User: The target is a secreted protein from Brachybacterium: MMVSAGAAHAAGPSDAEGDVSTQGLPQCISARDDAQGDVHVVNNCGSSYRYKVVMAFGPDLSCETVKSGWSHTYDDPYGRFDGIQAC

The starting minibinder is: PERRLRRLIRRFERVAKTEPEPARAFEKDMNKVLREIIEAKKRGDEGKVERLTEELIKELERFFRKIERERRKRMAQQ

A model of the two together, with the target as the first chain:
């Protein structure tokens, strides 16, 4: 399976209130959270990248590779989504 | 609001004994916010004190909900 299945959310408003930090990653890597607290990372680039999810009020998540065309979903991790960064 | 924050911090200290890794990460950011509250009080910026206090209350309540969810999952596996 190429895609980790995340919960689909019928949205209330997205609550991304500041800049989503993407330190050291191209703009074709996108990340967001949702009203359920899940974090979604999508690689729309032509290459694989290593990244980690940065959390405020919780541990940062482990460094992982996301392949071109793949996405990762993290089920309501501790803390609040605060961006992604290269690792 | 300050009394509610104090009660939530005391609860946090109890949770930290049984969930040290997520509590350690939380405490790092909590201490930063508490320092910002102290600085805002020194300047008389009561609006910022109130906003930061309410923000920290919200984050503590979210943290406790996640802790309870994880405990329920652990109990369901027994």
């Amino acid at each position: 399976m190429m895609v980790s299945a995340g919960a689909a959310h019928a949205a209330g408003p997205s609550d991304a209130e500041g800049d989503v930090s993407t330190q050291g990653l191209p703009q074709c890597i996108s990340a967001r959270d949702d009203a359920q607290g899940d974090v979604h990372v999508v690689n729309n680039c032509g290459s694989s990248y290593r990244y980690k999810v940065v959390m405020a009020f919780g541990p940062d998540l482990s460094c992982e590779t996301v392949k071109s065309g793949w996405s990762h979903t993290y089920d309501d991790p501790y803390g609040r989504f605060d961006g992604i960064q290269a690792c | 609001p300050e009394r509610r924050l104090r009660r939530l911090i005391r609860r946090f200290e109890r949770v930290a004994k049984t969930e040290p890794e997520p509590a350690r990460a939380f405490e790092k950011d909590m201490n930063k916010v508490l320092r910002e509250i102290i600085e805002a009080k020194k300047r008389g910026d009561e609006g910022k004190v109130e906003r930061l206090t309410e923000e920290l209350i919200k984050e503590l309540e979210r943290f406790f909900r996640k802790i309870e969810r994880e405990r329920r999952k652990r109990m369901a596996q027994q």

How does it sit?

Reply: Its second and third helices face the target's loops. Binder F26, D29 and E59 meet target F57, while binder P22, F63, K66, I67 and E70 gather around target Y78. Salt bridges join binder E59 to target R80 and binder R69 to target D76. All structures and binding changes here are computed predictions, not observations.

User: Binder A25 rests on target G58 and P59, while R51 has no steady target contact. Is A25->P with R51->E favourable?

Reply: Predicted binding is about the same, so the parent sequence stays. Neither new residue holds a contact, and the binder sits differently, which may offset the lost packing.

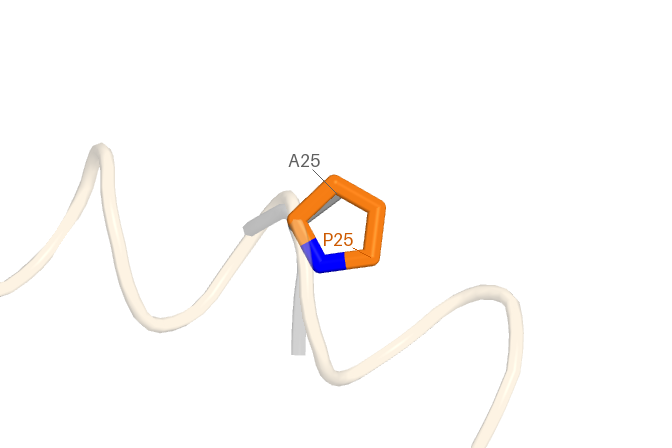
A25->P (old side chain gray, new orange), with the old binder overlaid on the new pose and no target residue, otherwise blue, near enough to draw. The close-ups each come from a single predicted structure, whose polar contacts are dashed; a bond that most other predictions lack is treated as absent in the text.

User: Could A25->P cost some grip when paired with E50->I, another position off the interface?

Reply: No, the predicted grip barely changes, and the parent sequence stays. Again the pose shifts and neither new residue engages the target, suggesting that alanine's contact is dispensable.

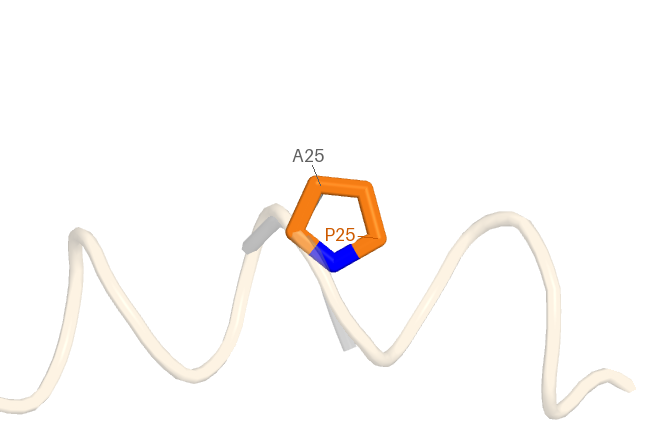
A25->P, with the old binder overlaid on the new pose and no target residue near enough to draw.

User: Binder P22 and I67 both touch target Y78. What's the verdict on P22->F with I67->L?

Reply: Unfavourable, with weaker predicted binding. F22 reaches target P59 and Y78, but L67 only grazes Y78. Leucine's different branching may fit that ring less well, though either mutation could be responsible.

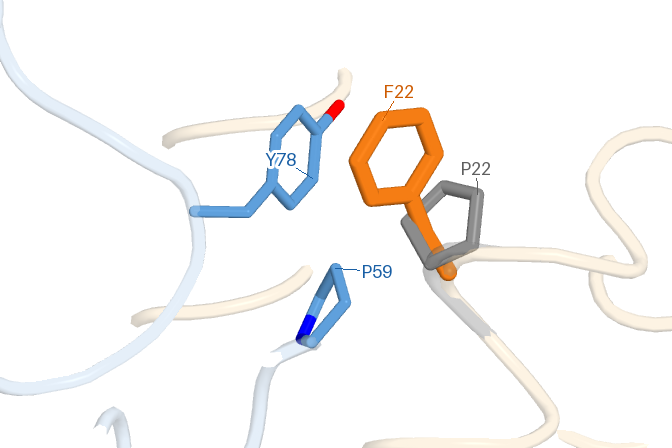
P22->F beside target P59 and Y78.

User: Binder F26 lies against target F57, and E70 against target Y78. How does F26->I with E70->Q look?

Reply: Very poor: predicted binding deteriorates sharply, and no reliable pose emerges. Losing the packing between phenylalanine rings is a plausible cause, but not an isolated one.

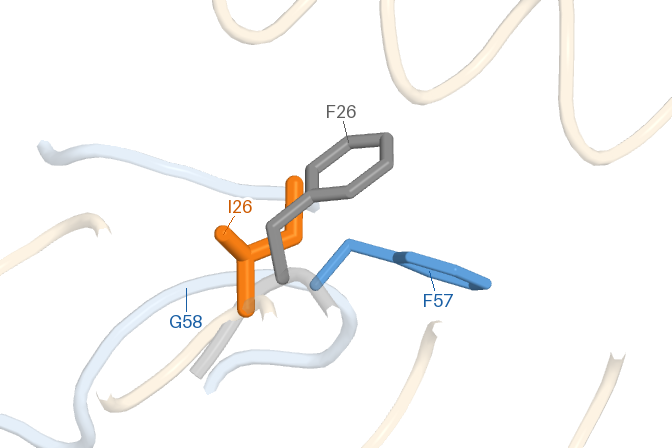
F26->I beside target F57 and G58.

User: Binder R3 has no steady target contact, and E70 leans on target Y78. Does R3->E with E70->H help?

Reply: Yes, predicted binding improves greatly, and this becomes the parent sequence. H70 packs against target Y78 and hydrogen-bonds to it and to the D76 backbone. Binder V33 gains packing on target F57, and K66 switches its backbone hydrogen bond from target D76 to P77. Histidine probably suits this aromatic, acidic patch better than glutamate, though the noncontacting E3 may contribute.

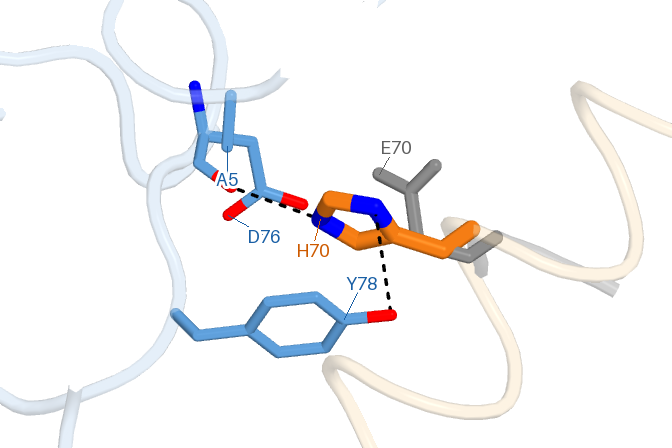
E70->H beside target A5, D76 and Y78, with the old binder overlaid on the new pose.

User: Binder D29 packs against target F57 and hydrogen-bonds to its backbone, while K73 pairs with target D75. Could D29->S with K73->E loosen the grip?

Reply: Yes, the predicted grip loosens greatly. S29 keeps aspartate's contacts, but E73 loses the salt bridge, and binder V33 and E59 lose packing. Placing an acid near target D75 may be the larger problem.

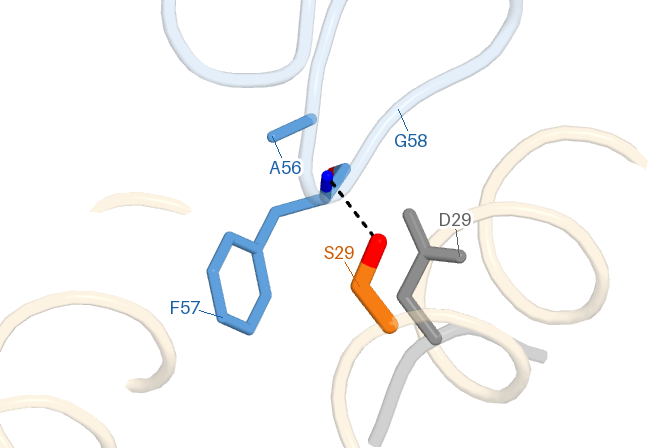
D29->S beside target A56, F57 and G58.

User: Binder K66 and R69 form salt bridges with target D76, and K66 also touches Y78 and the P77 and G79 backbones. What's the verdict on K66->A with R69->H?

Reply: Neutral: predicted binding is about unchanged, so the parent sequence stays. A66 still touches target Y78, H69 packs against D75 and D76, and both H69 and H70 gain hydrogen bonds to D75. These may compensate for the lost salt bridges.

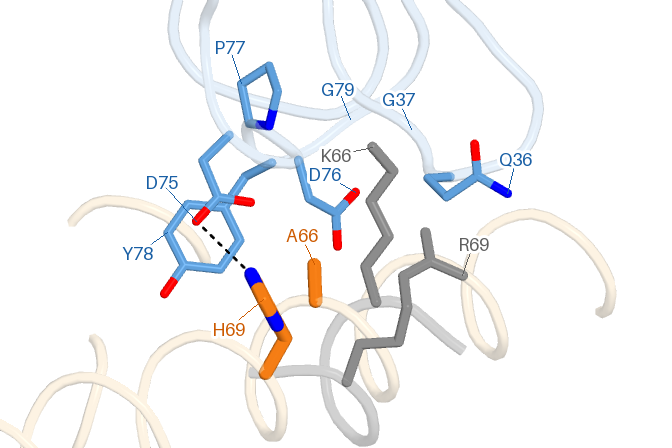
K66->A and R69->H beside target Q36, G37 and D75 through G79.

User: Binder I9 is off the interface, and A25 rests on target G58 and P59. How does I9->L with A25->L look?

Reply: Promising: predicted binding improves, making this the parent sequence. L25 touches the same residues, perhaps covering that glycine and proline surface more fully. Binder H70 adds packing on target D76, while V33 leaves F57 and K66 loses its bond to G79. L9 makes no contact but could help indirectly.

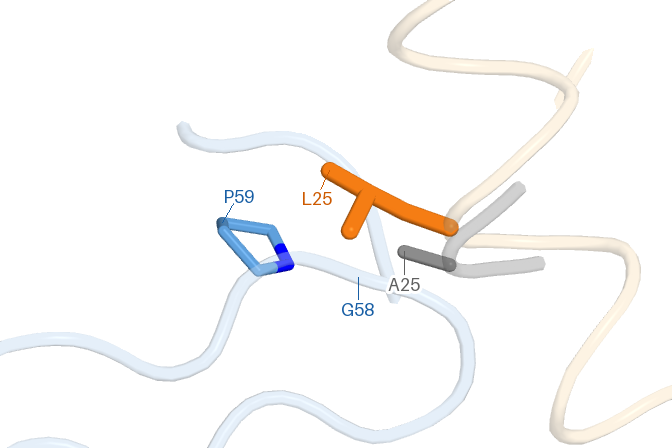
A25->L beside target G58 and P59.

User: Binder P22 touches target Y78, and R62 lies along target R80. Is P22->E with R62->Y a favourable change?

Reply: No, predicted binding weakens. Both replacements keep those partners, and polar contacts even appear elsewhere, so the contacts don't explain the loss.

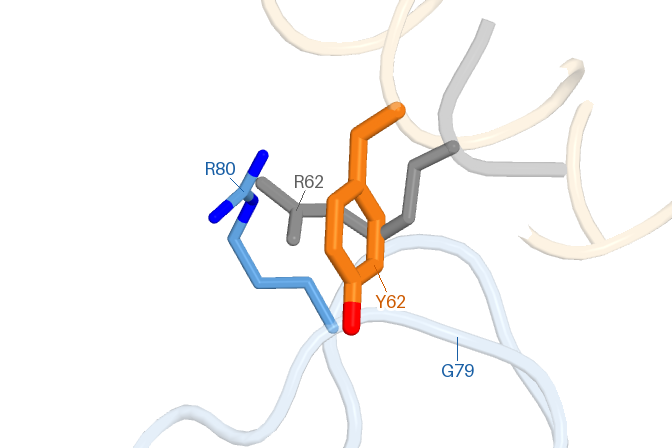
R62->Y beside target G79 and R80.

User: Could F26->M with I67->Q cost grip, given that F26 meets target F57 and I67 meets target Y78?

Reply: Yes, far weaker binding is predicted, with no dependable pose. A flexible methionine and a polar glutamine may support those target rings poorly.

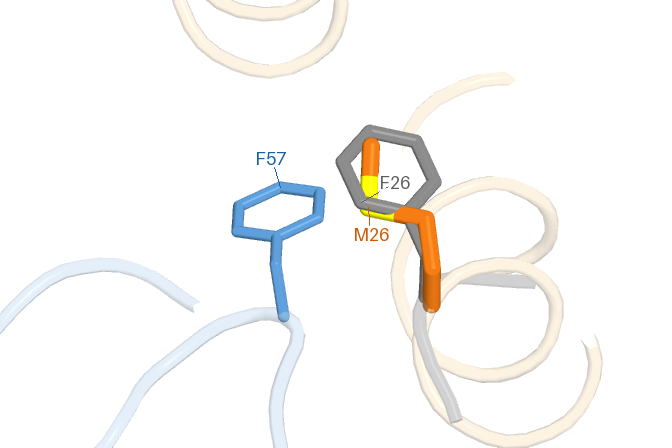
F26->M beside target F57, with the variant overlaid on the parent's pose.

User: Binder L25 covers target G58 and P59, while H70 packs against D76 and Y78 and bonds to the D76 backbone. What's the verdict on L25->A with H70->R?

Reply: Strongly unfavourable, with much weaker predicted binding. A25 keeps the same partners. R70 touches target Y78 and bonds to the D75 and D76 backbones, but no longer packs against D76. Both replacements may fit less snugly.

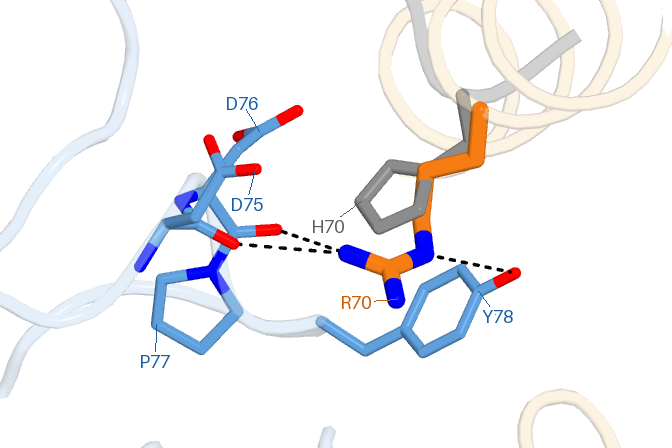
H70->R beside target D75, D76, P77 and Y78.

User: How does H70->R, at that same D76 and Y78 site, look with R10->K, off the interface?

Reply: Very poor: predicted binding falls steeply. R70 hydrogen-bonds to target Y78 and the D76 backbone, yet neither it nor binder R69 packs against D76. Since R10->K is conservative and makes no contact, the shared H70->R is the likely cause. Histidine's compact ring seems to matter more than positive charge.

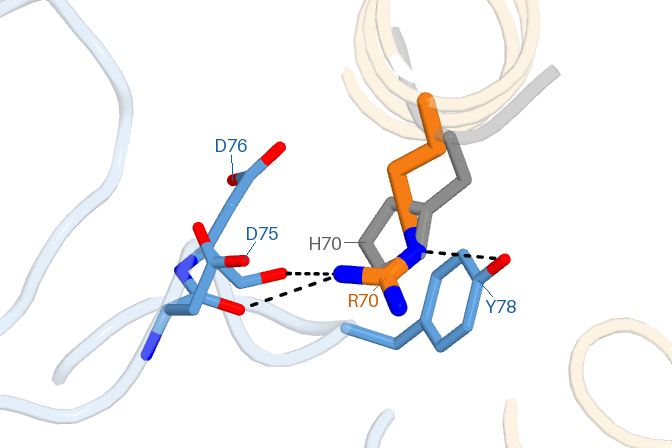
H70->R beside target D75, D76 and Y78.

User: Binder F26 and D29 both hold target F57. Is F26->Y with D29->Y favourable?

Reply: No, predicted binding is far worse, and the pose becomes uncertain. The tyrosines may crowd target F57, and Y29 may be unable to reproduce aspartate's backbone hydrogen bond.

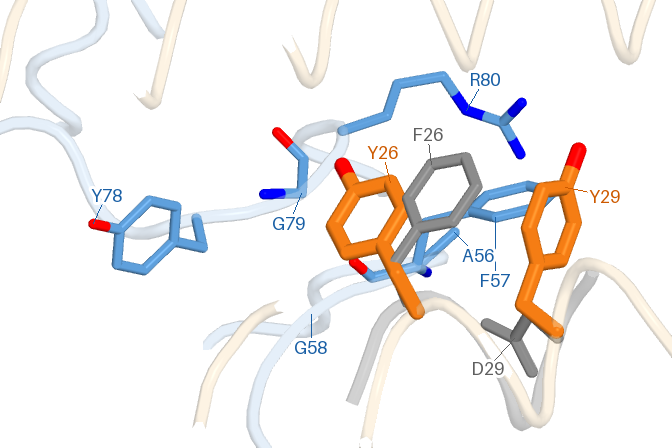
F26->Y and D29->Y beside target A56, F57, G58, Y78, G79 and R80, with the variant overlaid on the parent's pose.

User: Binder R62 lies along target R80, and K66 engages target D76, P77 and Y78. Could R62->N with K66->Y weaken the hold?

Reply: Yes, the predicted hold weakens drastically, leaving no trustworthy pose. Alanine was tolerated at 66 alongside H69, so tyrosine's bulk or the loss of R62 seems likelier than lysine's missing charge.

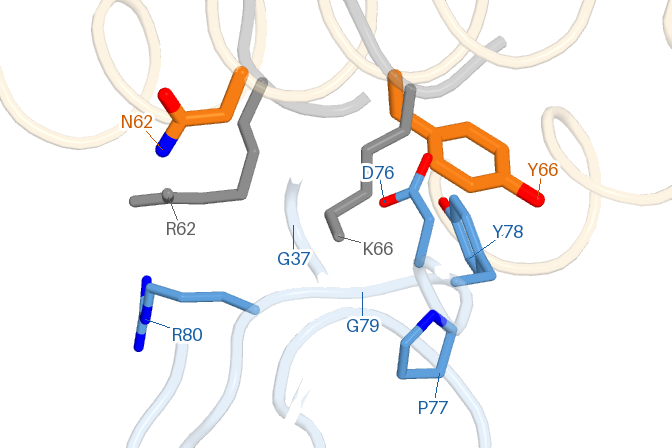
R62->N and K66->Y beside target G37 and D76 through R80.

User: Binder E59 touches target F57 and forms a salt bridge with R80, which R62 also contacts. What's the verdict on E59->S with R62->N?

Reply: Unfavourable, with far weaker predicted binding. S59 still touches target F57 and hydrogen-bonds to R80, N62 bonds to the G79 backbone, and binder E55 takes over the salt bridge. Neither short replacement packs against R80, which may explain the loss.

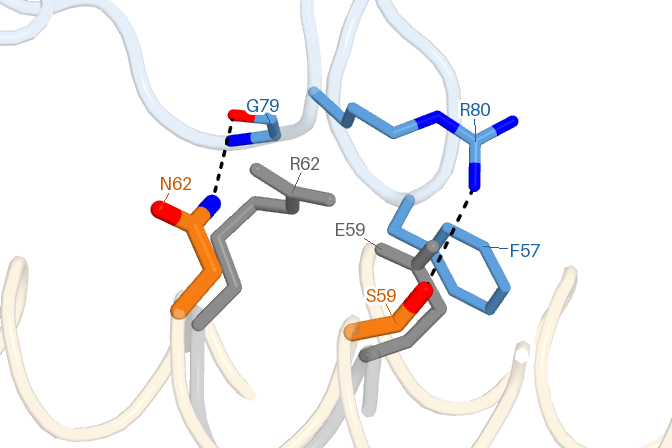
E59->S and R62->N beside target F57, G79 and R80.

User: With binder D29 bonded to target F57's backbone and R62 against target R80, how does D29->Y with R62->V look?

Reply: Very poor: predicted binding drops sharply, and the binder cannot be placed reliably. Tyrosine may crowd F57 and valine may fall short of R80, but their effects can't be separated.

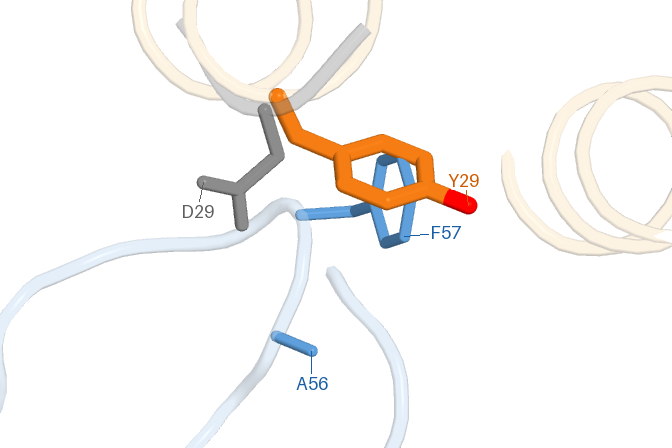
D29->Y beside target A56 and F57, with the variant overlaid on the parent's pose.

User: Which design comes out best, and what does this target want?

Reply: The best carries R3->E, I9->L, A25->L and E70->H: PEERLRRLLRRFERVAKTEPEPARLFEKDMNKVLREIIEAKKRGDEGKVERLTEELIKELERFFRKIERHRRKRMAQQ

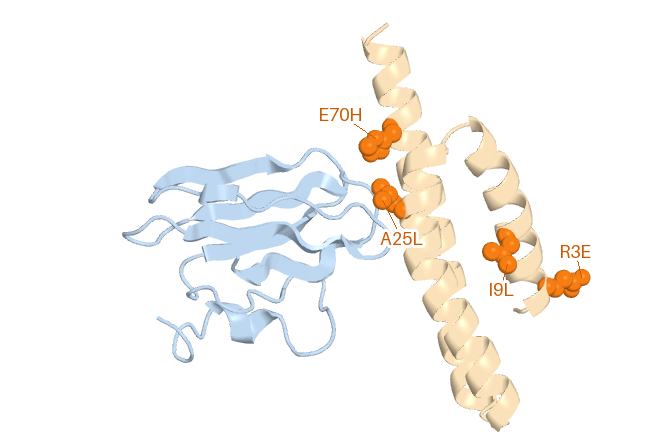
The final complex, with the target pale blue, the binder pale orange and side chains changed from the start as orange spheres.

Its modelled interface is confident, and its predicted binding is far better than at the start. Because mutations come in pairs, individual preferences remain inferences.

The predictions favor close packing around target F57 and Y78. At F57, that means binder phenylalanine at 26 and a small hydrogen-bonding residue such as aspartate at 29, with leucine at 25 covering target G58 and P59. At Y78, they favor binder proline at 22, isoleucine at 67 and especially histidine at 70.

Around these, they favor the long side chains of binder E59 and R62 against target R80, and K73 opposite target D75. Binder K28 also pairs with target D60, though it is untested. Positions 66 and 69 are more forgiving, accepting alanine and histidine together.

The predictions argue against replacing binder F26, putting tyrosine at 29 or 66, arginine at 70 or an acid at 73, and shortening the side chains that face target R80.